Engineer: The target is a RimJ/RimL family protein N-acetyltransferase from Flavobacteriales.

Target sequence: MEVTIRPLEENDAKISYLWRNDIEIWKYTGSKPTQAITYEIEKEWIKKVLKRENEIRFAICVGDNNEYVGNVQLTNITKTDAEFHIFVGNKEFHNKGIGTKATNLILNYSDKVLQLKIVYLFVNKENVAAIKSYKKCGFYEIERNKEQLKLIIKL

Starting binder: MEKKISKEELERLIKKFKENLRSFINKFEEEYKNGELSEEDIKEAIQLVVIMIQQFPHQVRRKAEEQ

Analyst: All structures and outcomes here come from computation, and none has been measured experimentally.

Engineer: What does E44L do? Glu44, in the binder's second helix, hydrogen-bonds to target Asn108.

Analyst: It is predicted to be beneficial and becomes the current lead. Leu44 packs against Asn108 instead, suggesting that nonpolar contact suits this part of the target helix better than a charged hydrogen-bonding group.

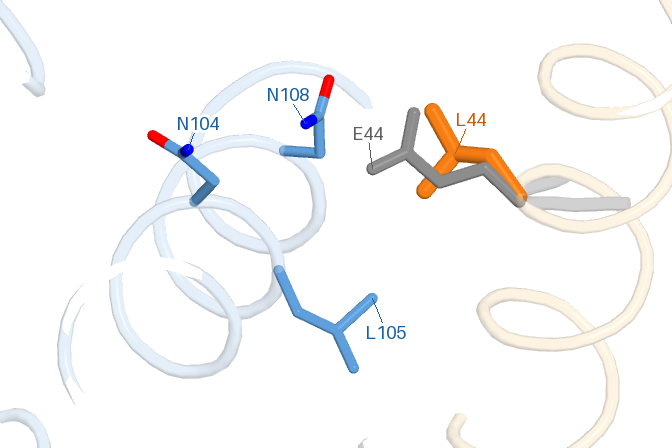
E44L beside target Asn104, Leu105 and Asn108, with the old side chain gray, the new one orange and target residues blue. Each close-up shows one of several predicted models, with close polar atoms joined by dashes; the description keeps to bonds found in a majority of the models.

Engineer: And L44V+L48I? Leu44 touches target Asn108, while Leu48, a turn along, lies against target Asn108, Tyr109 and Lys112.

Analyst: That comes out behind in the prediction. Val44 still meets Asn108, but Ile48 misses Lys112. Side chains that branch close to the backbone may lack the reach, though either mutation could be responsible.

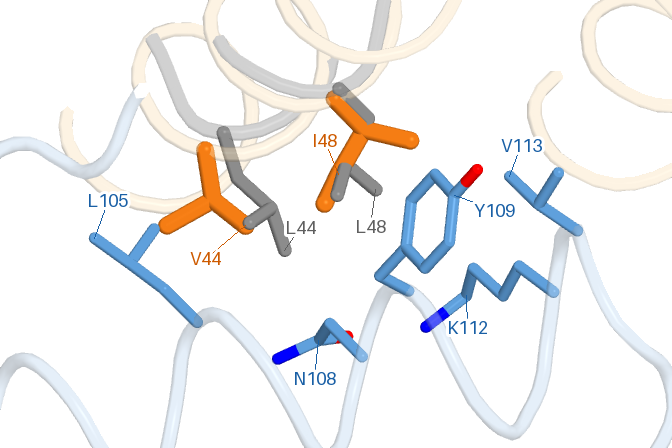
L44V+L48I near target Asn108, Tyr109 and Lys112.

Engineer: What about L48F+E66N? Besides Leu48, this replaces Glu66, which sits near the like charge of target Glu53.

Analyst: The pair is predicted to be neutral, so the lead stays. Phe48 trades target Lys112 for Val113, and Asn66 hydrogen-bonds to target Glu53 and the Lys51 backbone. Binder Gln55 loses touch with target Phe58, so gains and losses may cancel.

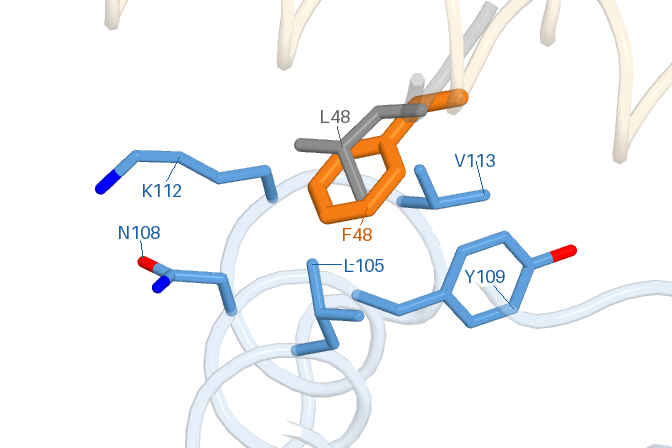
L48F among target Asn108, Tyr109, Lys112 and Val113.

Engineer: How does E31Q+Q54F fare? Glu31, in the first helix, forms a salt bridge with target Lys112, and Gln54 rests on target Pro7.

Analyst: It is expected to hurt. Gln31 has no lasting contact, while Phe54 simply stays on Pro7. Losing the charge pair is a plausible cause, but the ring's effect can't be separated out.

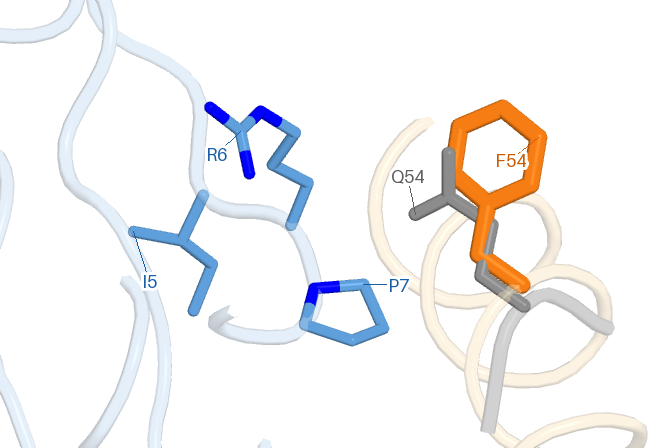
Q54F beside target Ile5, Arg6 and Pro7.

Engineer: Consider L48K+I51M. Leu48 covers target Asn108, Tyr109 and Lys112, and Ile51 nestles among target Ile5, Phe58 and Tyr109.

Analyst: This is predicted to be strongly deleterious, and the variant has no reliable placement on the target. A positive charge beside Lys112 and a more flexible side chain in the hydrophobic patch could each disrupt the fit.

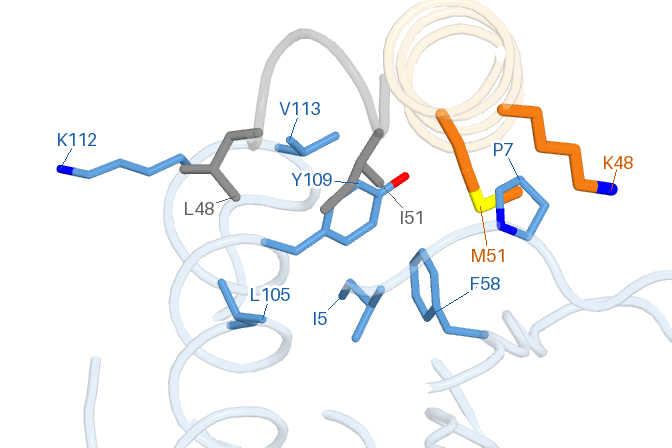
L48K+I51M with target Ile5, Phe58, Tyr109 and Lys112.

Engineer: What happens with S23N+Q55V? Ser23, in the first helix, hydrogen-bonds to target Gln115, and Gln55 lies over target Ile56 and Phe58.

Analyst: The prediction puts it ahead, and both mutations join the current lead. Asn23 keeps the hydrogen bond and also packs against Gln115. Val55 offers a nonpolar surface to the same hydrophobic strand residues, probably a better match than an amide. Either could account for the gain.

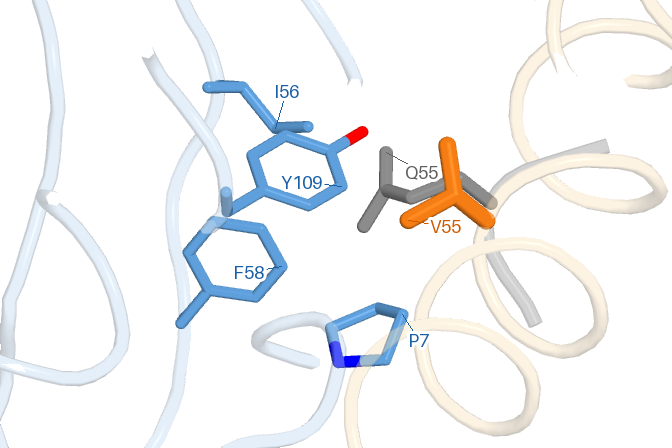
Q55V next to target Ile56 and Phe58.

Engineer: And L44F+Q54K, where Leu44 contacts target Asn108 and Gln54 contacts target Pro7?

Analyst: It is predicted to diminish binding sharply. Phe44 shifts from Asn108 to target Leu105, and Lys54 remains on Pro7. The ring may be too bulky, or the lysine poorly suited to its surroundings.

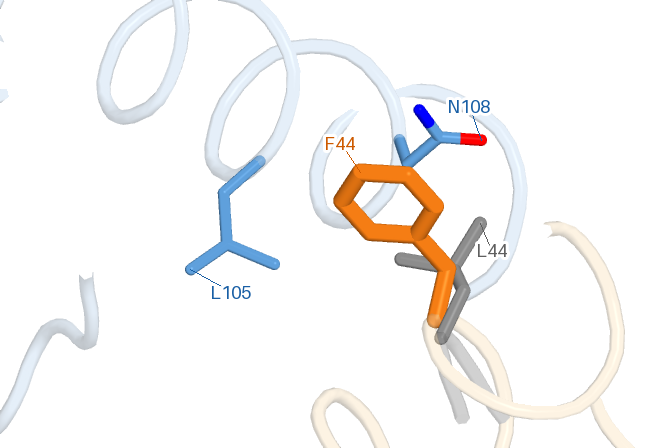
L44F near target Leu105 and Asn108.

Engineer: What of Q47L+M52L? Gln47 hydrogen-bonds to the backbone of target Val3 and touches target Leu105. Met52 leans on target Val113.

Analyst: That falls far behind in the prediction, with no dependable binding position. Leucine cannot make glutamine's side-chain hydrogen bond, and it is shorter and more branched than methionine. Either difference might matter.

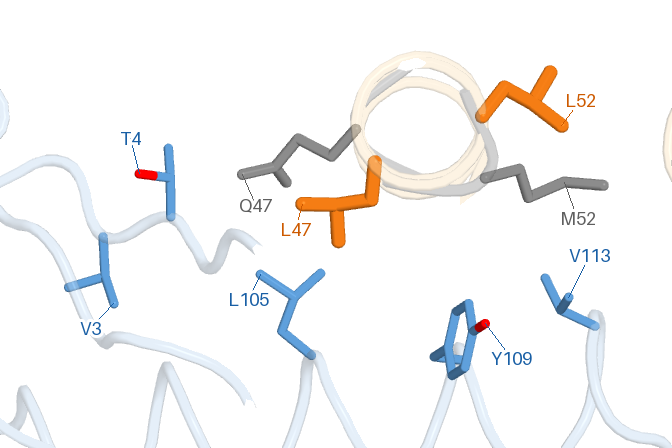
Q47L+M52L, laid onto the earlier design's pose, with target Val3, Leu105 and Val113.

Engineer: How about E11I+N20H, both in the first helix? Glu11 has no stable target contact, and Asn20 only grazes target Val113.

Analyst: This variant is predicted to boost binding and takes over as the current lead. His20 packs against target Val113 and Leu114, while binder Asn23 and Phe24 gain hydrogen bonds to the backbone of target Val113 and Lys112, respectively. Ile11 stays out of contact, so His20 seating the helix more snugly is the likelier explanation, though it isn't isolated.

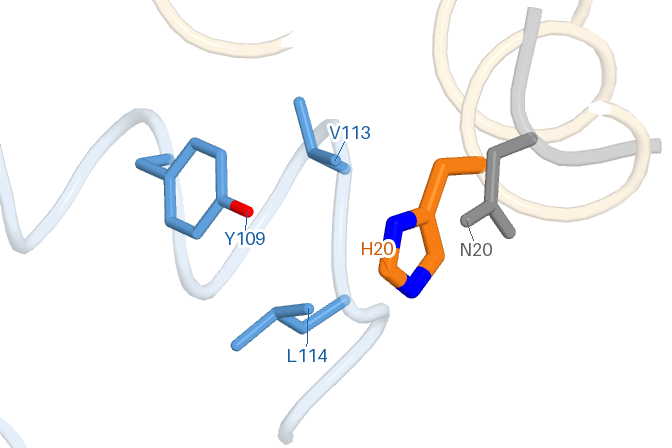
N20H beside target Tyr109, Val113 and Leu114.

Engineer: What does I25A+N34G do? Neither Ile25, in the first helix, nor Asn34, in the loop, steadily touches the target.

Analyst: It is predicted to be neutral and isn't kept. Both replacements also stay off the target, which probably explains the tolerance. A salt bridge appears between binder Arg61 and target Glu9, without evident benefit.

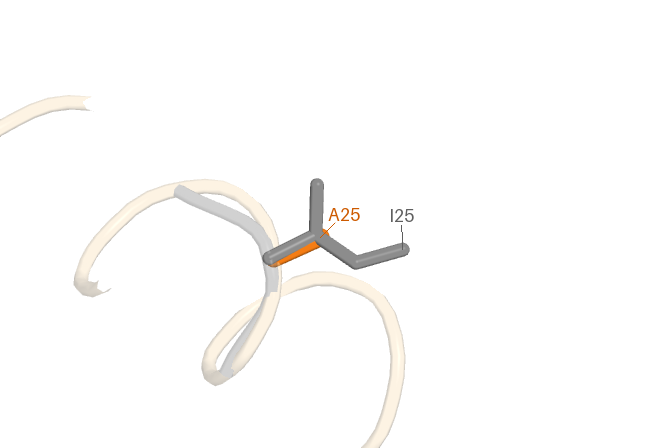
I25A, with no target residue close enough to draw.

Engineer: And Q47E+M52A? Again, Gln47 meets target Leu105 and the Val3 backbone, and Met52 meets target Val113.

Analyst: The pair is expected to hurt badly. Glu47 keeps Leu105 but loses the hydrogen bond, perhaps because it lacks glutamine's donor group. Ala52 only brushes target Tyr109 and Val113.

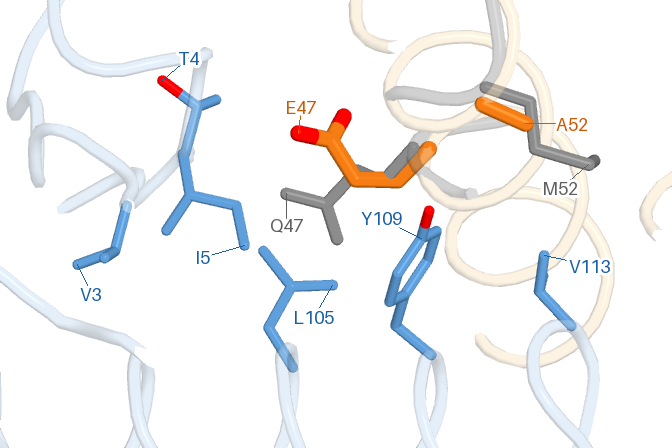
Q47E+M52A with target Val3, Leu105, Tyr109 and Val113.

Engineer: Take R62F+E65D, near the binder's C-terminus. Arg62 lies against target Leu50 and hydrogen-bonds to its backbone, while Glu65 is near the like-charged target Glu10.

Analyst: It comes out far behind, and the prediction settles on no trustworthy arrangement. Phenylalanine cannot replace arginine's hydrogen bond, which may hold this end of the helix in place. Asp65 could contribute too.

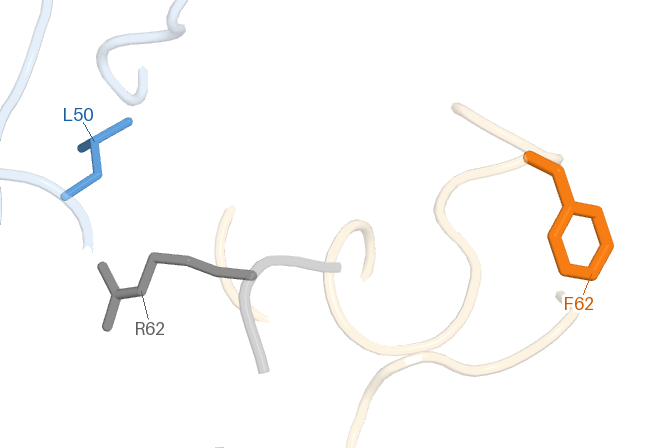
R62F, laid onto the earlier design's pose, beside target Leu50.

Engineer: What about H20F alone? His20 sits against target Val113 and Leu114.

Analyst: It is predicted to be highly deleterious. Phe20 keeps Val113 but loses Leu114. Farther away, binder His58 loses its hydrogen bond to the target Leu8 backbone, and binder Arg62 no longer packs on target Leu50. The larger, nonpolar ring may shift the whole binder.

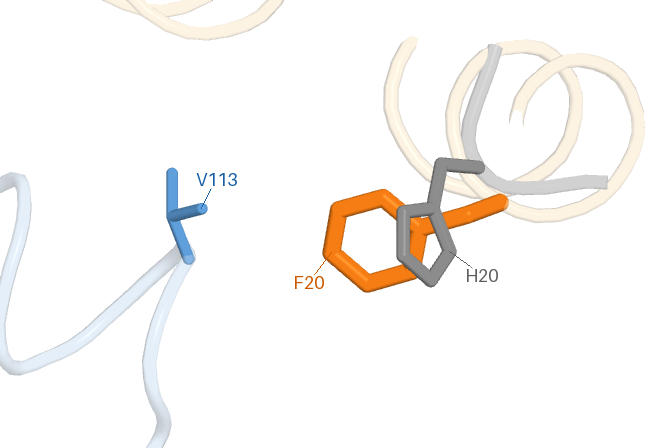
H20F beside target Val113, with the old binder laid onto the new pose.

Engineer: And M52A by itself, changing the residue that rests on target Val113?

Analyst: That is predicted to diminish binding. Ala52 hardly reaches target Tyr109 or Val113, probably leaving a gap. The loss is smaller than with Q47E+M52A, which suggests that Q47E carries its own cost.

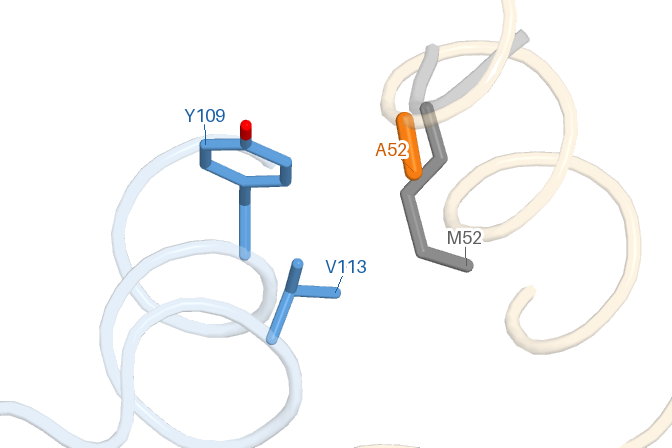
M52A opposite target Tyr109 and Val113.

Engineer: How does V50S fare? Val50 is in the second helix, with no persistent target contact.

Analyst: The prediction is essentially unchanged, and the lead stays. Ser50 makes no steady contact either, so this position seems to contribute little to the interface.

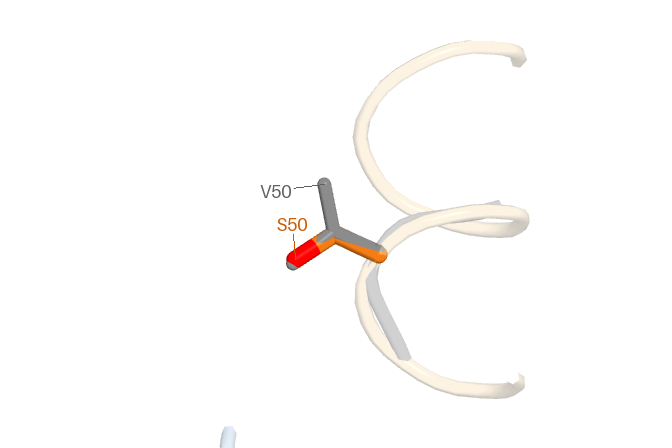
V50S, with no target residue near enough to show.

Engineer: What happens with L48F+E66F? Leu48 still contacts target Asn108, Tyr109 and Lys112, and Glu66 is still near target Glu53.

Analyst: It is expected to hurt severely. Phe48 again swaps Lys112 for target Val113, and Phe66 just skims target Lys51. Binder Gln47 also loses target Leu105, and binder His58 its hydrogen bond to target Leu8. L48F was tolerated alongside E66N, so Phe66 may be the problem, but the lead has changed since then and Asn66 may have masked a cost.

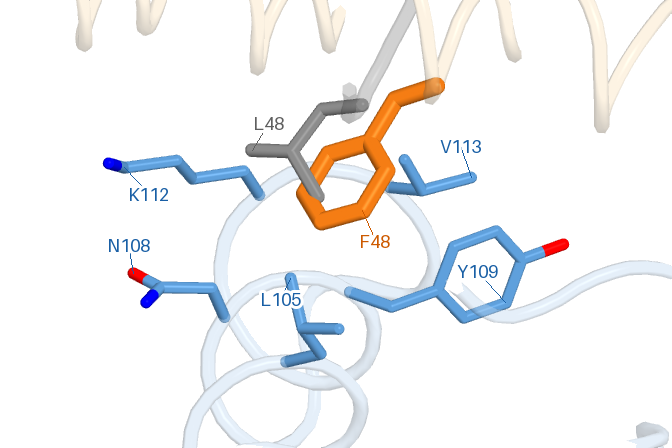
L48F with target Asn108, Tyr109, Lys112 and Val113.

Engineer: And I51T+E65D? Ile51 now touches target Ile5, Phe58, Leu105 and Tyr109, and Glu65 is close to target Glu10.

Analyst: This one comes out behind in the prediction. Thr51 retains only Phe58 and Tyr109, and Asp65 has no stable contact. A smaller, polar residue probably fills the hydrophobic patch poorly, although E65D may share the blame.

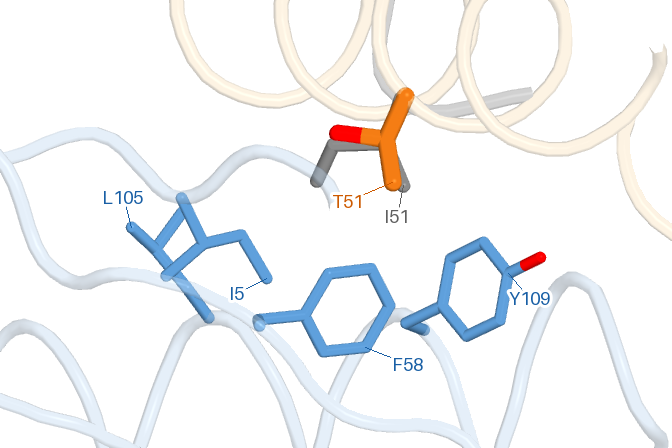
I51T among target Ile5, Phe58, Leu105 and Tyr109.

Engineer: What does L44E do? It restores the original residue where Leu44 lies against target Asn108.

Analyst: The reversal is predicted to be strongly deleterious. Glu44 regains its hydrogen bond to Asn108, but binder His20 loses target Leu114 and binder Asn23 loses target Val113. Leucine beats glutamate here in both backgrounds, which supports a preference for nonpolar packing.

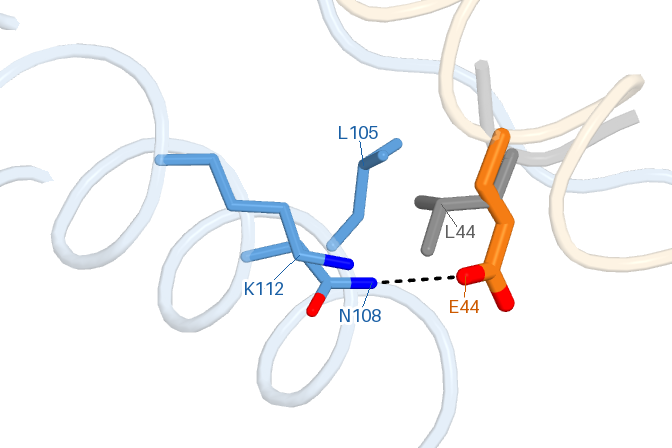
L44E near target Leu105, Asn108 and Lys112.

Engineer: How about L44I+E66K? Leu44 contacts target Asn108, and Glu66 faces the like charge of target Glu53.

Analyst: It is predicted to be neutral and isn't carried forward. Ile44 stays on Asn108, and Lys66 forms a salt bridge with Glu53. That pairing may be too exposed to add much, or may be offset by contacts that shift around target Val113 and Leu114.

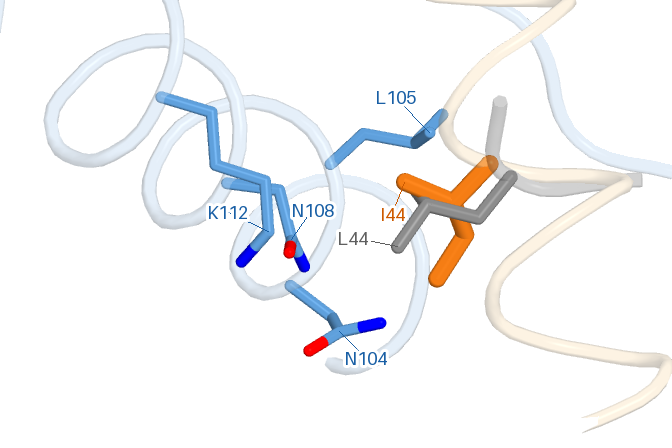
L44I beside target Asn104, Leu105, Asn108 and Lys112.

Engineer: Which design is best overall?

Analyst: The one carrying E11I+N20H+S23N+E44L+Q55V. It comes out far ahead of the start in the prediction, with a confidently modelled interface.

Final binder: MEKKISKEELIRLIKKFKEHLRNFINKFEEEYKNGELSEEDIKLAIQLVVIMIQVFPHQVRRKAEEQ

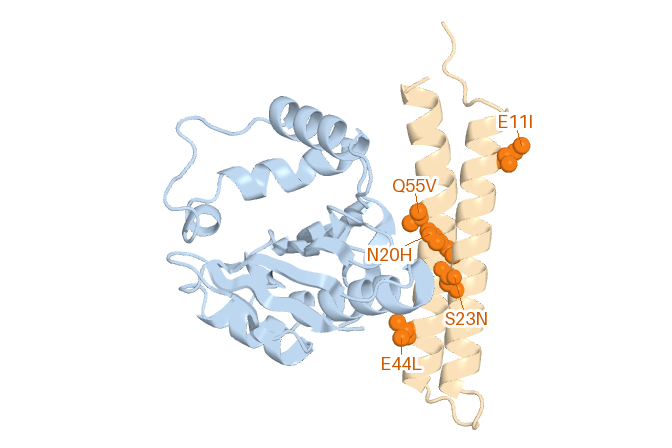
The final complex, with the target pale blue, the binder pale orange and side chains that differ from the start as orange spheres.

Engineer: So what does this target want from a binder?

Analyst: The predictions favor a largely nonpolar face on the binder's second helix: Leu44 on target Asn108, Leu48 across target Tyr109 and Lys112, Ile51 among target Ile5, Phe58 and Leu105, Met52 on target Val113, and Val55 on target Ile56 and Phe58. Around it they favor polar side chains that reach the target's backbone, with binder Asn23 to Val113, Gln47 to Val3, His58 to Leu8 and Arg62 to Leu50. On the first helix, His20 fits against target Val113 and Leu114, and Glu31 pairs with target Lys112. Many of these preferences rest on paired mutations or contacts alone.

The clearest things to avoid are glutamate at binder position 44, phenylalanine at 20 and alanine at 52. Less certainly, the predictions disfavor charge at 47 or 48, a small polar residue at 51, and aromatic rings at 44, 54, 62 or 66. Binder positions 25, 34 and 50 appear tolerant, and relieving the like-charge pairing at 66 brings no net predicted gain in these variants.